Editing an antibody Fv against a plant SAM domain

An arginine stands out at this site, a long, positively charged side chain one helical turn from an aspartate and near a patch of leucines and glutamines. The target was a SAM domain-containing protein from a flowering plant (Mesangiospermae), possibly just one domain of it. Every structure and binding outcome here was predicted by computer, and none was measured.

Target sequence: MIGQKFSKPQSEDTYYSRTRSMLQQLGLQKYEKNFKKGLLTDQTLPLLTDSALRDVKIPPGPRLLILDQIKRDPELVQAK

Starting Fv: VH: QVQLVQSGAEVKKPGASVKVSCKASGYTFTDYYIHWVRQAPGQGLEWMGWIYPKIGVTNYAQKFQGRVTMTRDTSISTAYMELSRLRSDDTAVYYCARNLDHSSVLYLLTLAYWGQGTLVTVSS VL: DIQMTQSPSSLSASVGDRVTITCRASQSISSNLNWYQQKPGKAPKLLIYAASSLQSGVPSRFSGSGSGTDFTLTISSLQPEDFATYYCQQSFSAPATFGQGTKVEIK

The two are predicted to dock like this:
Amino acid sequence: MIGQKFSKPQSEDTYYSRTRSMLQQLGLQKYEKNFKKGLLTDQTLPLLTDSALRDVKIPPGPRLLILDQIKRDPELVQAK
Amino acid sequence: QVQLVQSGAEVKKPGASVKVSCKASGYTFTDYYIHWVRQAPGQGLEWMGWIYPKIGVTNYAQKFQGRVTMTRDTSISTAYMELSRLRSDDTAVYYCARNLDHSSVLYLLTLAYWGQGTLVTVSS
Amino acid sequence: DIQMTQSPSSLSASVGDRVTITCRASQSISSNLNWYQQKPGKAPKLLIYAASSLQSGVPSRFSGSGSGTDFTLTISSLQPEDFATYYCQQSFSAPATFGQGTKVEIK
């Protein structure tokens, strides 16, 4: 038996940190799982579209709030 | 110079509705959230919800879901809160308030500027 | 929803005293904690946001500290105009929730 690898991938939560904070502020925290299921990470925030958010089953009102917040908050989309 | 000016006090009977207005000046009305917070006599502060005037989307505290409607008229920079099926325990001062910062989401729930309050008395 | 609990519910103090009010959240809110002052018949006034940031126009005798679940508002030298009720409020997630208030009375 080959020895166990000491590899600990970074928590999935580190890829969604800014997204989670935004959703909590907007009262949309229940949609965090939709982002995760669609792999819509913090890195994808500048590329998000209405159709991408619809494909992960986010309702129209929430989609408008999310897209508006991304548009107005450059630190949310560029904080890498 | 930010001002939120609310409509005057109201006396209502149980079962009625009330609509309180909040006229904003000194800033771009569509860039900020308007929150509604109430305070029963001698009691603490209770968040009711917010409206985002740019797009008209709302978020209500679950306690008020189904009885509260928040609207706005962007042409006159005015937000409205309507509470229906009033009962005596809805007697309170109702405040509108604006969040601190227009761009950062971190301050969406930070209530930096407040209206003067509107007393709504519900008596049988 | 995140519950906010203040202590004490009221206190009496003399002008010049150091006053401390505490606030506890039912879960970690990081530094997303605001403090408001309310005088009778007036709207609340934002004093401190983000646990420790002083709002413009607020005297430097007011300060805030804490993160996680435990937060403190301090008035370093109480003035007659500080007679008021103080509220904490979490700004971490909607719905916004307030502590029940702390009434500060001058002896």

Binder residues are marked HC (heavy chain) or LC (light chain), and unmarked residues belong to the target. Numbering is sequential along each chain. Each design was compared with the reference, meaning the best one so far.

At the start, CDR-H2 covered Leu26, Leu64, Leu65 and Asp68, with HC Tyr52 hydrogen bonding to Asp68 and that arginine, Arg72. CDR-H3 stretched from Met22, Gln25 and Leu26 across to Gln69, Arg72 and Asp73. CDR-L3 met Gln24, Gln25 and Gln29, largely through its backbone.

The first design, LC F92Y in CDR-L3, left computed binding about level. Tyrosine rested against Gln24 and kept the backbone hydrogen bond to Gln25, just as phenylalanine had, and the added hydroxyl found no partner. LC Ser93 gained a hydrogen bond to Gln29, while HC Asp31 lost its backbone bond to Arg72.

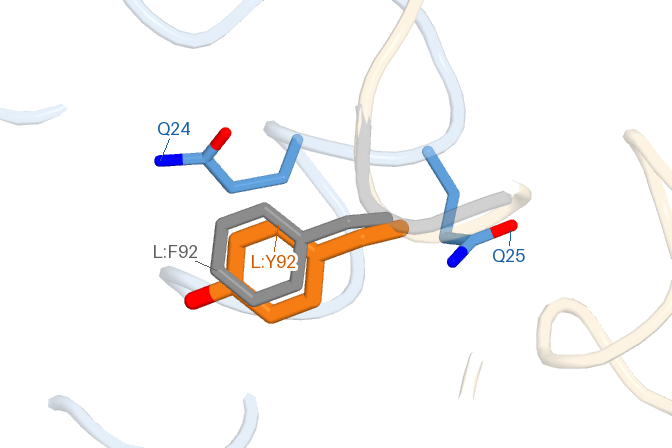
LC F92Y beside target Gln24 and Gln25, with the old side chain gray, the new one orange and target residues blue. In every panel, a dashed line is a polar contact in that particular model; the discussion ignores those that don't recur across predictions.

Combining HC I55W, HC V105H and LC F92Q also made little difference to computed binding. The tryptophan in CDR-H2 kept Leu64 but traded Leu65 for Asp68. In CDR-H3, histidine gave up the valine's contacts with Met22, Gln25, Gln69 and Asp73 and hydrogen bonded to Glu75 instead. LC Gln92 only grazed the target. Gains and losses may have cancelled.

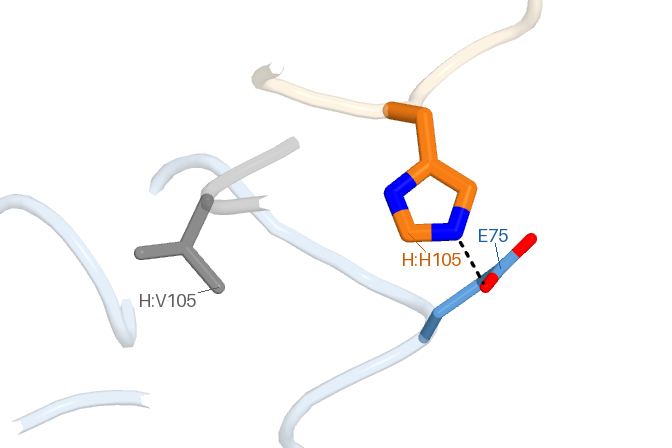
HC V105H near target Glu75, with the old binder superimposed on the new pose.

Computed binding went down with HC Y32F, HC K54R and HC L109Y. Position 32 in CDR-H1 lost its faint touch on Arg72. HC Arg54 kept the salt bridge to Asp68 and, like the lysine, sat near the positive Arg72, but no longer packed against Asp68. HC Tyr109 added a hydrogen bond to the Gln25 backbone. Elsewhere, HC Val57 left Leu65 and LC Ala94 lost its bonds to Gln24 and Gln29. Those losses may explain the drop, though no single edit could be blamed.

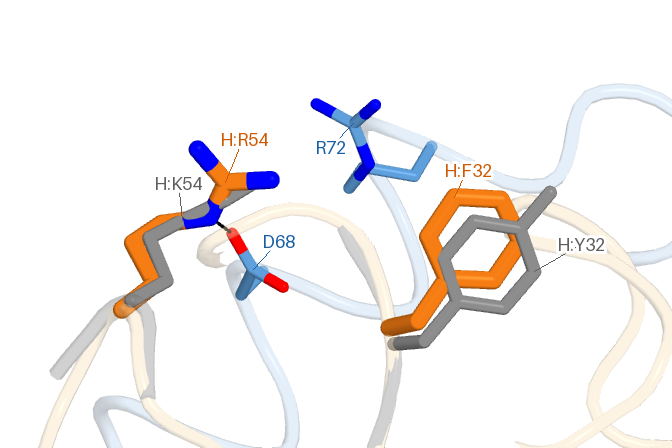
HC K54R and HC Y32F with target Asp68 and Arg72.

With LC F92S alone, computed binding went up, and this became the reference. The phenylalanine had leaned on Gln24 and bonded to Gln25 through its backbone, whereas serine scarcely reached either. The contacts did not explain the gain, though they suggested that the ring was dispensable beside these polar side chains.

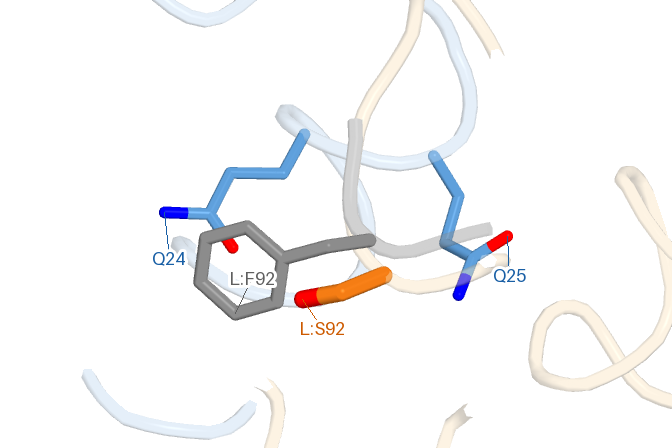
LC F92S next to target Gln24 and Gln25.

HC Y52I sent computed binding sharply down. The tyrosine had lain against Leu65 and Asp68 while hydrogen bonding to Asp68 and Arg72. Isoleucine is shorter and has no hydroxyl, so it presumably could not serve both the greasy and the charged parts of this helix. The variant could not be placed reliably on the target, leaving its contacts unknown.

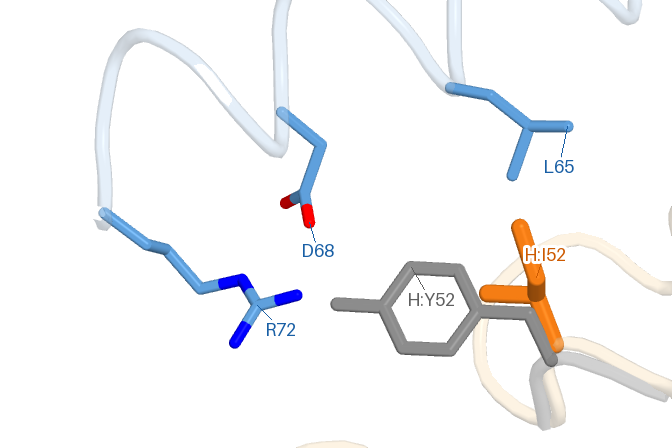
HC Y52I superimposed on the earlier design's pose, with target Leu65, Asp68 and Arg72.

A design carrying HC N99P, HC S103T and LC S92L held computed binding steady. HC position 99 had no consistent target contact before or after. HC Thr103 kept the serine's backbone bond to Gln69, and LC Leu92 made one to Gln25. Such bonds use main-chain atoms, which may be why the side chains could vary.

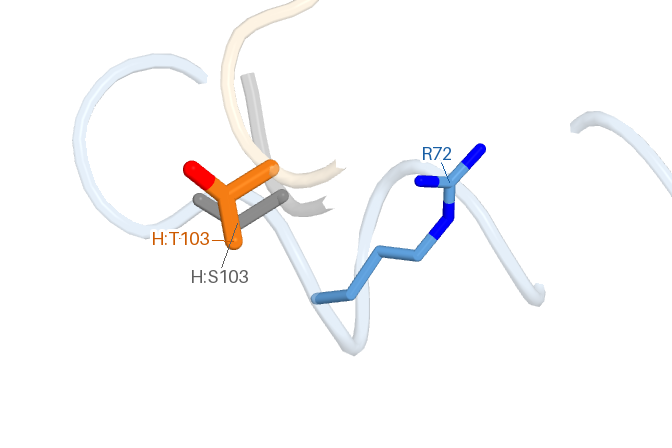
HC S103T near target Arg72.

Pairing HC I55V with LC S92Y brought computed binding down. Valine, a carbon shorter, still reached Leu64 but lost Leu65. The tyrosine added packing and a hydrogen bond at Gln24, plus the backbone bond to Gln25. Tyrosine had earlier matched phenylalanine, which serine then beat, so undoing the serine edit was as plausible a cause as thinner coverage of the leucines.

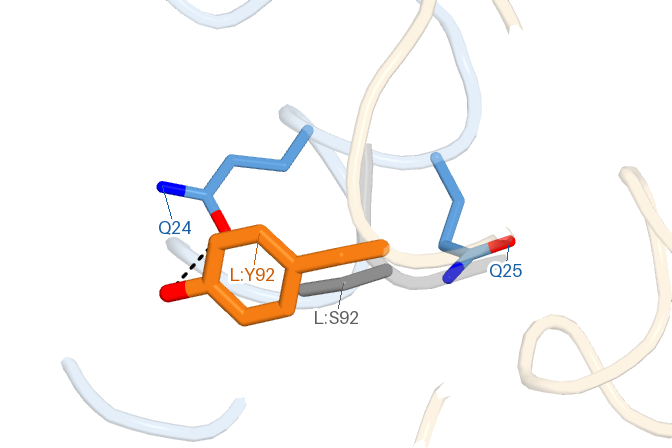
LC S92Y with target Gln24 and Gln25.

There was no real change in computed binding with HC Y33F and HC N59I. The CDR-H1 tyrosine had only skirted Leu26, Leu65, Gln69 and Arg72, while phenylalanine settled against Leu65. Isoleucine, like asparagine, hardly reached the Leu26 and Gly27 region. HC Ser103 lost its bond to Gln69, perhaps offsetting the extra packing.

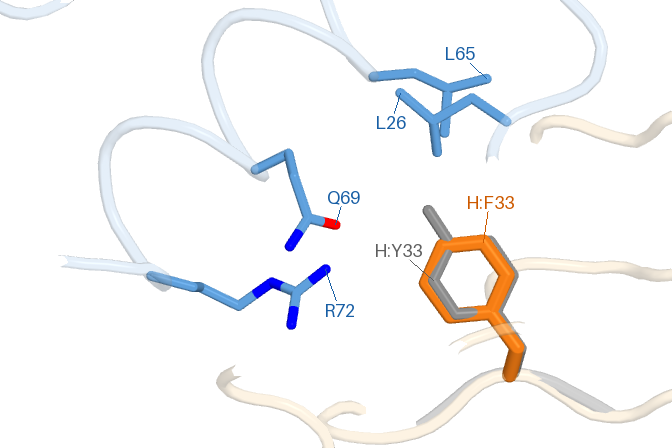
HC Y33F among target Leu26, Leu65, Gln69 and Arg72.

HC Y52Q together with HC V57D drove computed binding far down. Glutamine still touched Leu65 but made neither of the tyrosine's hydrogen bonds. Aspartate kept the valine's contacts with Gly61 and Leu65, which put a charge on a nonpolar surface. CDR-H3 also lost its backbone bonds to Gln69 and Arg72. Both edits could have hurt, although replacing HC Tyr52 had already proved costly alone.

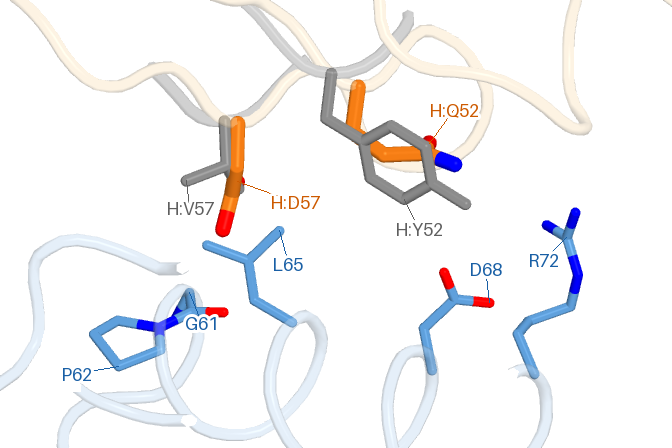
HC Y52Q and HC V57D with target Gly61, Pro62, Leu65, Asp68 and Arg72.

Computed binding fell with HC Y52D, HC S104I and LC S93T. The aspartate formed a salt bridge with Arg72, but sat near the like-charged Asp68 and gave up Leu65. HC Ile104 stayed peripheral, and LC Thr93 exchanged a hydrogen bond to Gln29 for packing against Gln24. The CDR-H3 bonds to Gln69 and Arg72 again disappeared. A charge suited to only half of the Asp68 and Arg72 pair seemed a poor substitute for tyrosine.

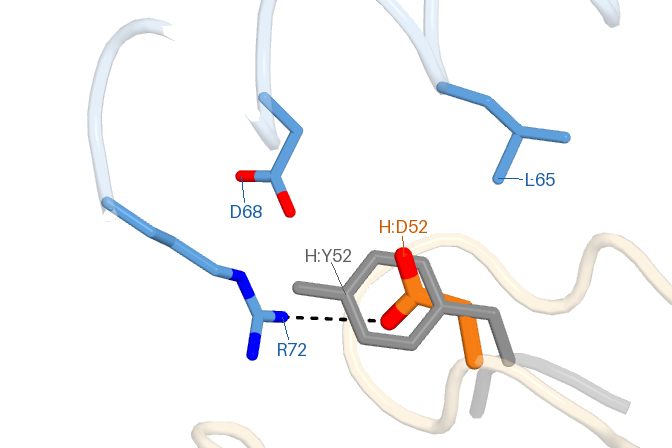
HC Y52D with target Leu65, Asp68 and Arg72.

On its own, HC S103T left computed binding essentially where it was. The backbone bond to Gln69 persisted, and the extra methyl group made no new contact.

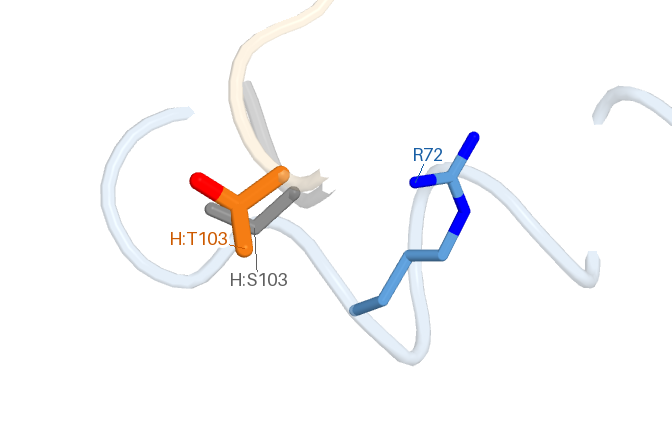
HC S103T shown with target Arg72.

The combination of HC V57I, HC H102R and HC S103T raised computed binding and became the reference. Isoleucine kept Gly61 and Leu65 and extended to Leu64, a natural fit for a larger aliphatic group. HC Arg102 retained the histidine's backbone bond to Arg72. HC Thr103 still bonded to Gln69 and now lay against Arg72, as did HC Tyr52, while HC Lys54 no longer sat close to that like charge. Since the threonine had been neutral alone, the gain probably needed at least one of the other edits.

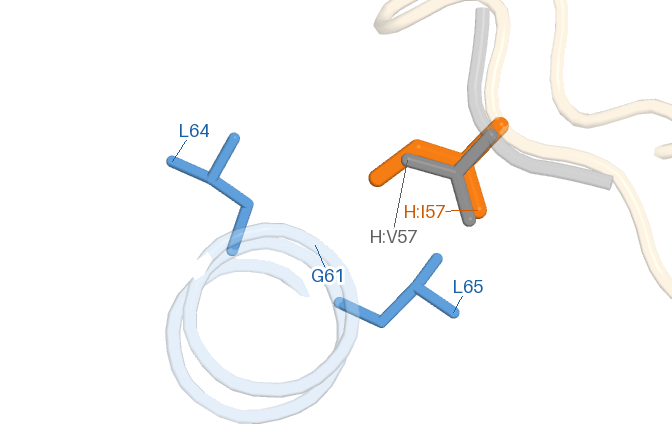
HC V57I with target Gly61, Leu64 and Leu65.

With HC W50Y and HC L106H, computed binding went up, and both edits were carried forward. Tryptophan had covered Leu26 and Leu65. Tyrosine released Leu65 but stayed against Leu26 and hydrogen bonded to its backbone. HC Asn59 gained bonds to the Leu26 and Gly27 backbone and HC Tyr33 closed in on Leu26, although HC Ile57 lost Leu64. HC His106 remained as marginal near Ser21 and Gln25 as the leucine. Better pairing with the exposed backbone at this helix end was a likely reason, but the edits were never separated.

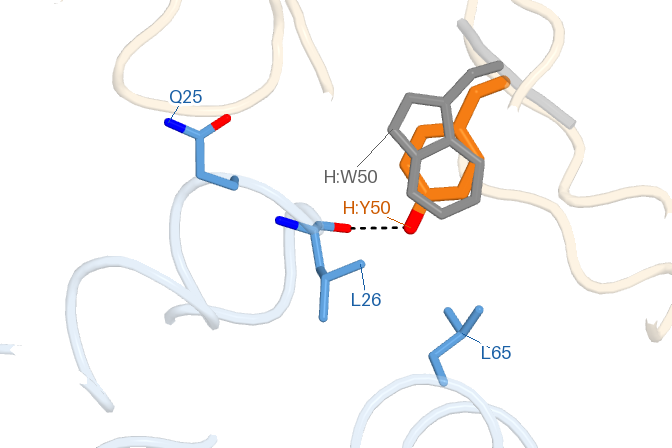
HC W50Y with target Gln25, Leu26 and Leu65.

HC L108W cut computed binding steeply. The CDR-H3 leucine had nestled against Leu26, and with tryptophan no trustworthy complex emerged. The much larger ring probably did not fit a spot already shared with HC Tyr33 and HC Tyr50.

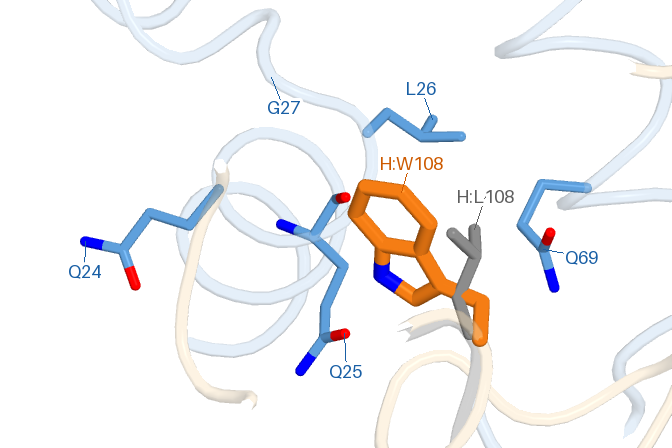
HC L108W superimposed on the earlier design's pose, with target Gln24, Gln25, Leu26, Gly27 and Gln69.

Computed binding barely moved with HC T103E and LC S92H. Glutamate kept the backbone bond to Gln69 but lost the threonine's packing against Arg72 and formed no salt bridge with it. Histidine preserved the backbone bond to Gln25 that LC Ser92 made in this reference.

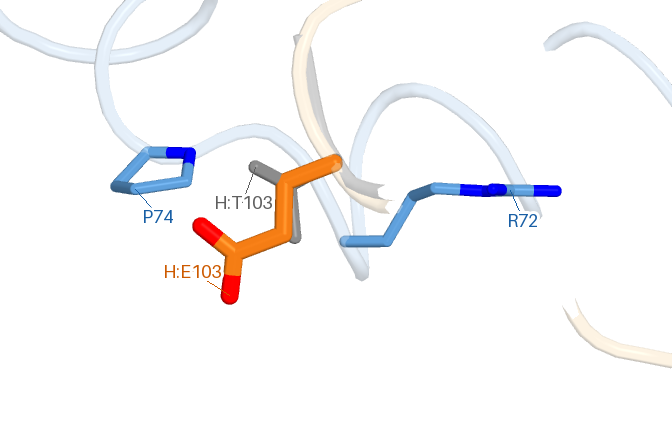
HC T103E near target Arg72 and Pro74.

The best design overall therefore carried HC W50Y, V57I, H102R, S103T and L106H, plus LC F92S. Its computed binding was far above that of the starting Fv, with a confidently predicted interface.

Final sequence: VH: QVQLVQSGAEVKKPGASVKVSCKASGYTFTDYYIHWVRQAPGQGLEWMGYIYPKIGITNYAQKFQGRVTMTRDTSISTAYMELSRLRSDDTAVYYCARNLDRTSVHYLLTLAYWGQGTLVTVSS VL: DIQMTQSPSSLSASVGDRVTITCRASQSISSNLNWYQQKPGKAPKLLIYAASSLQSGVPSRFSGSGSGTDFTLTISSLQPEDFATYYCQQSSSAPATFGQGTKVEIK

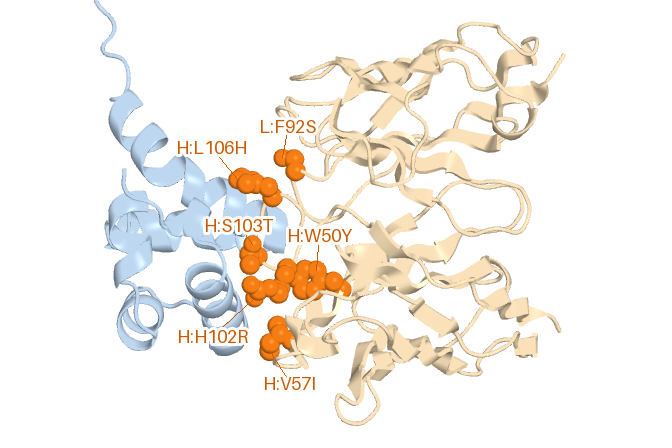
The whole final complex, with the target pale blue, the binder pale orange and side chains that differ from the start as orange spheres.

For this target, the predictions favored tyrosine at HC 52, with its ring against Leu65 and hydrogen bonds to Asp68 and Arg72, and lysine at HC 54 paired with Asp68. The preferred design covered the Leu64 and Leu65 patch with isoleucines at HC 55 and 57. It surrounded Leu26 with leucine at HC 108 and tyrosines at HC 33 and 50, while HC Tyr50 and HC Asn59 bonded to the target's backbone. Several of those choices were tested only in combination.

CDR-H3 and CDR-L3 supplied backbone hydrogen bonds to the target's polar residues. HC 103 and LC 92 tolerated varied side chains, although serine beat phenylalanine at the latter. The predictions argued most clearly against replacing HC Tyr52 or putting tryptophan at HC 108, and more tentatively against a charge at HC 57 or a shorter side chain at HC 55.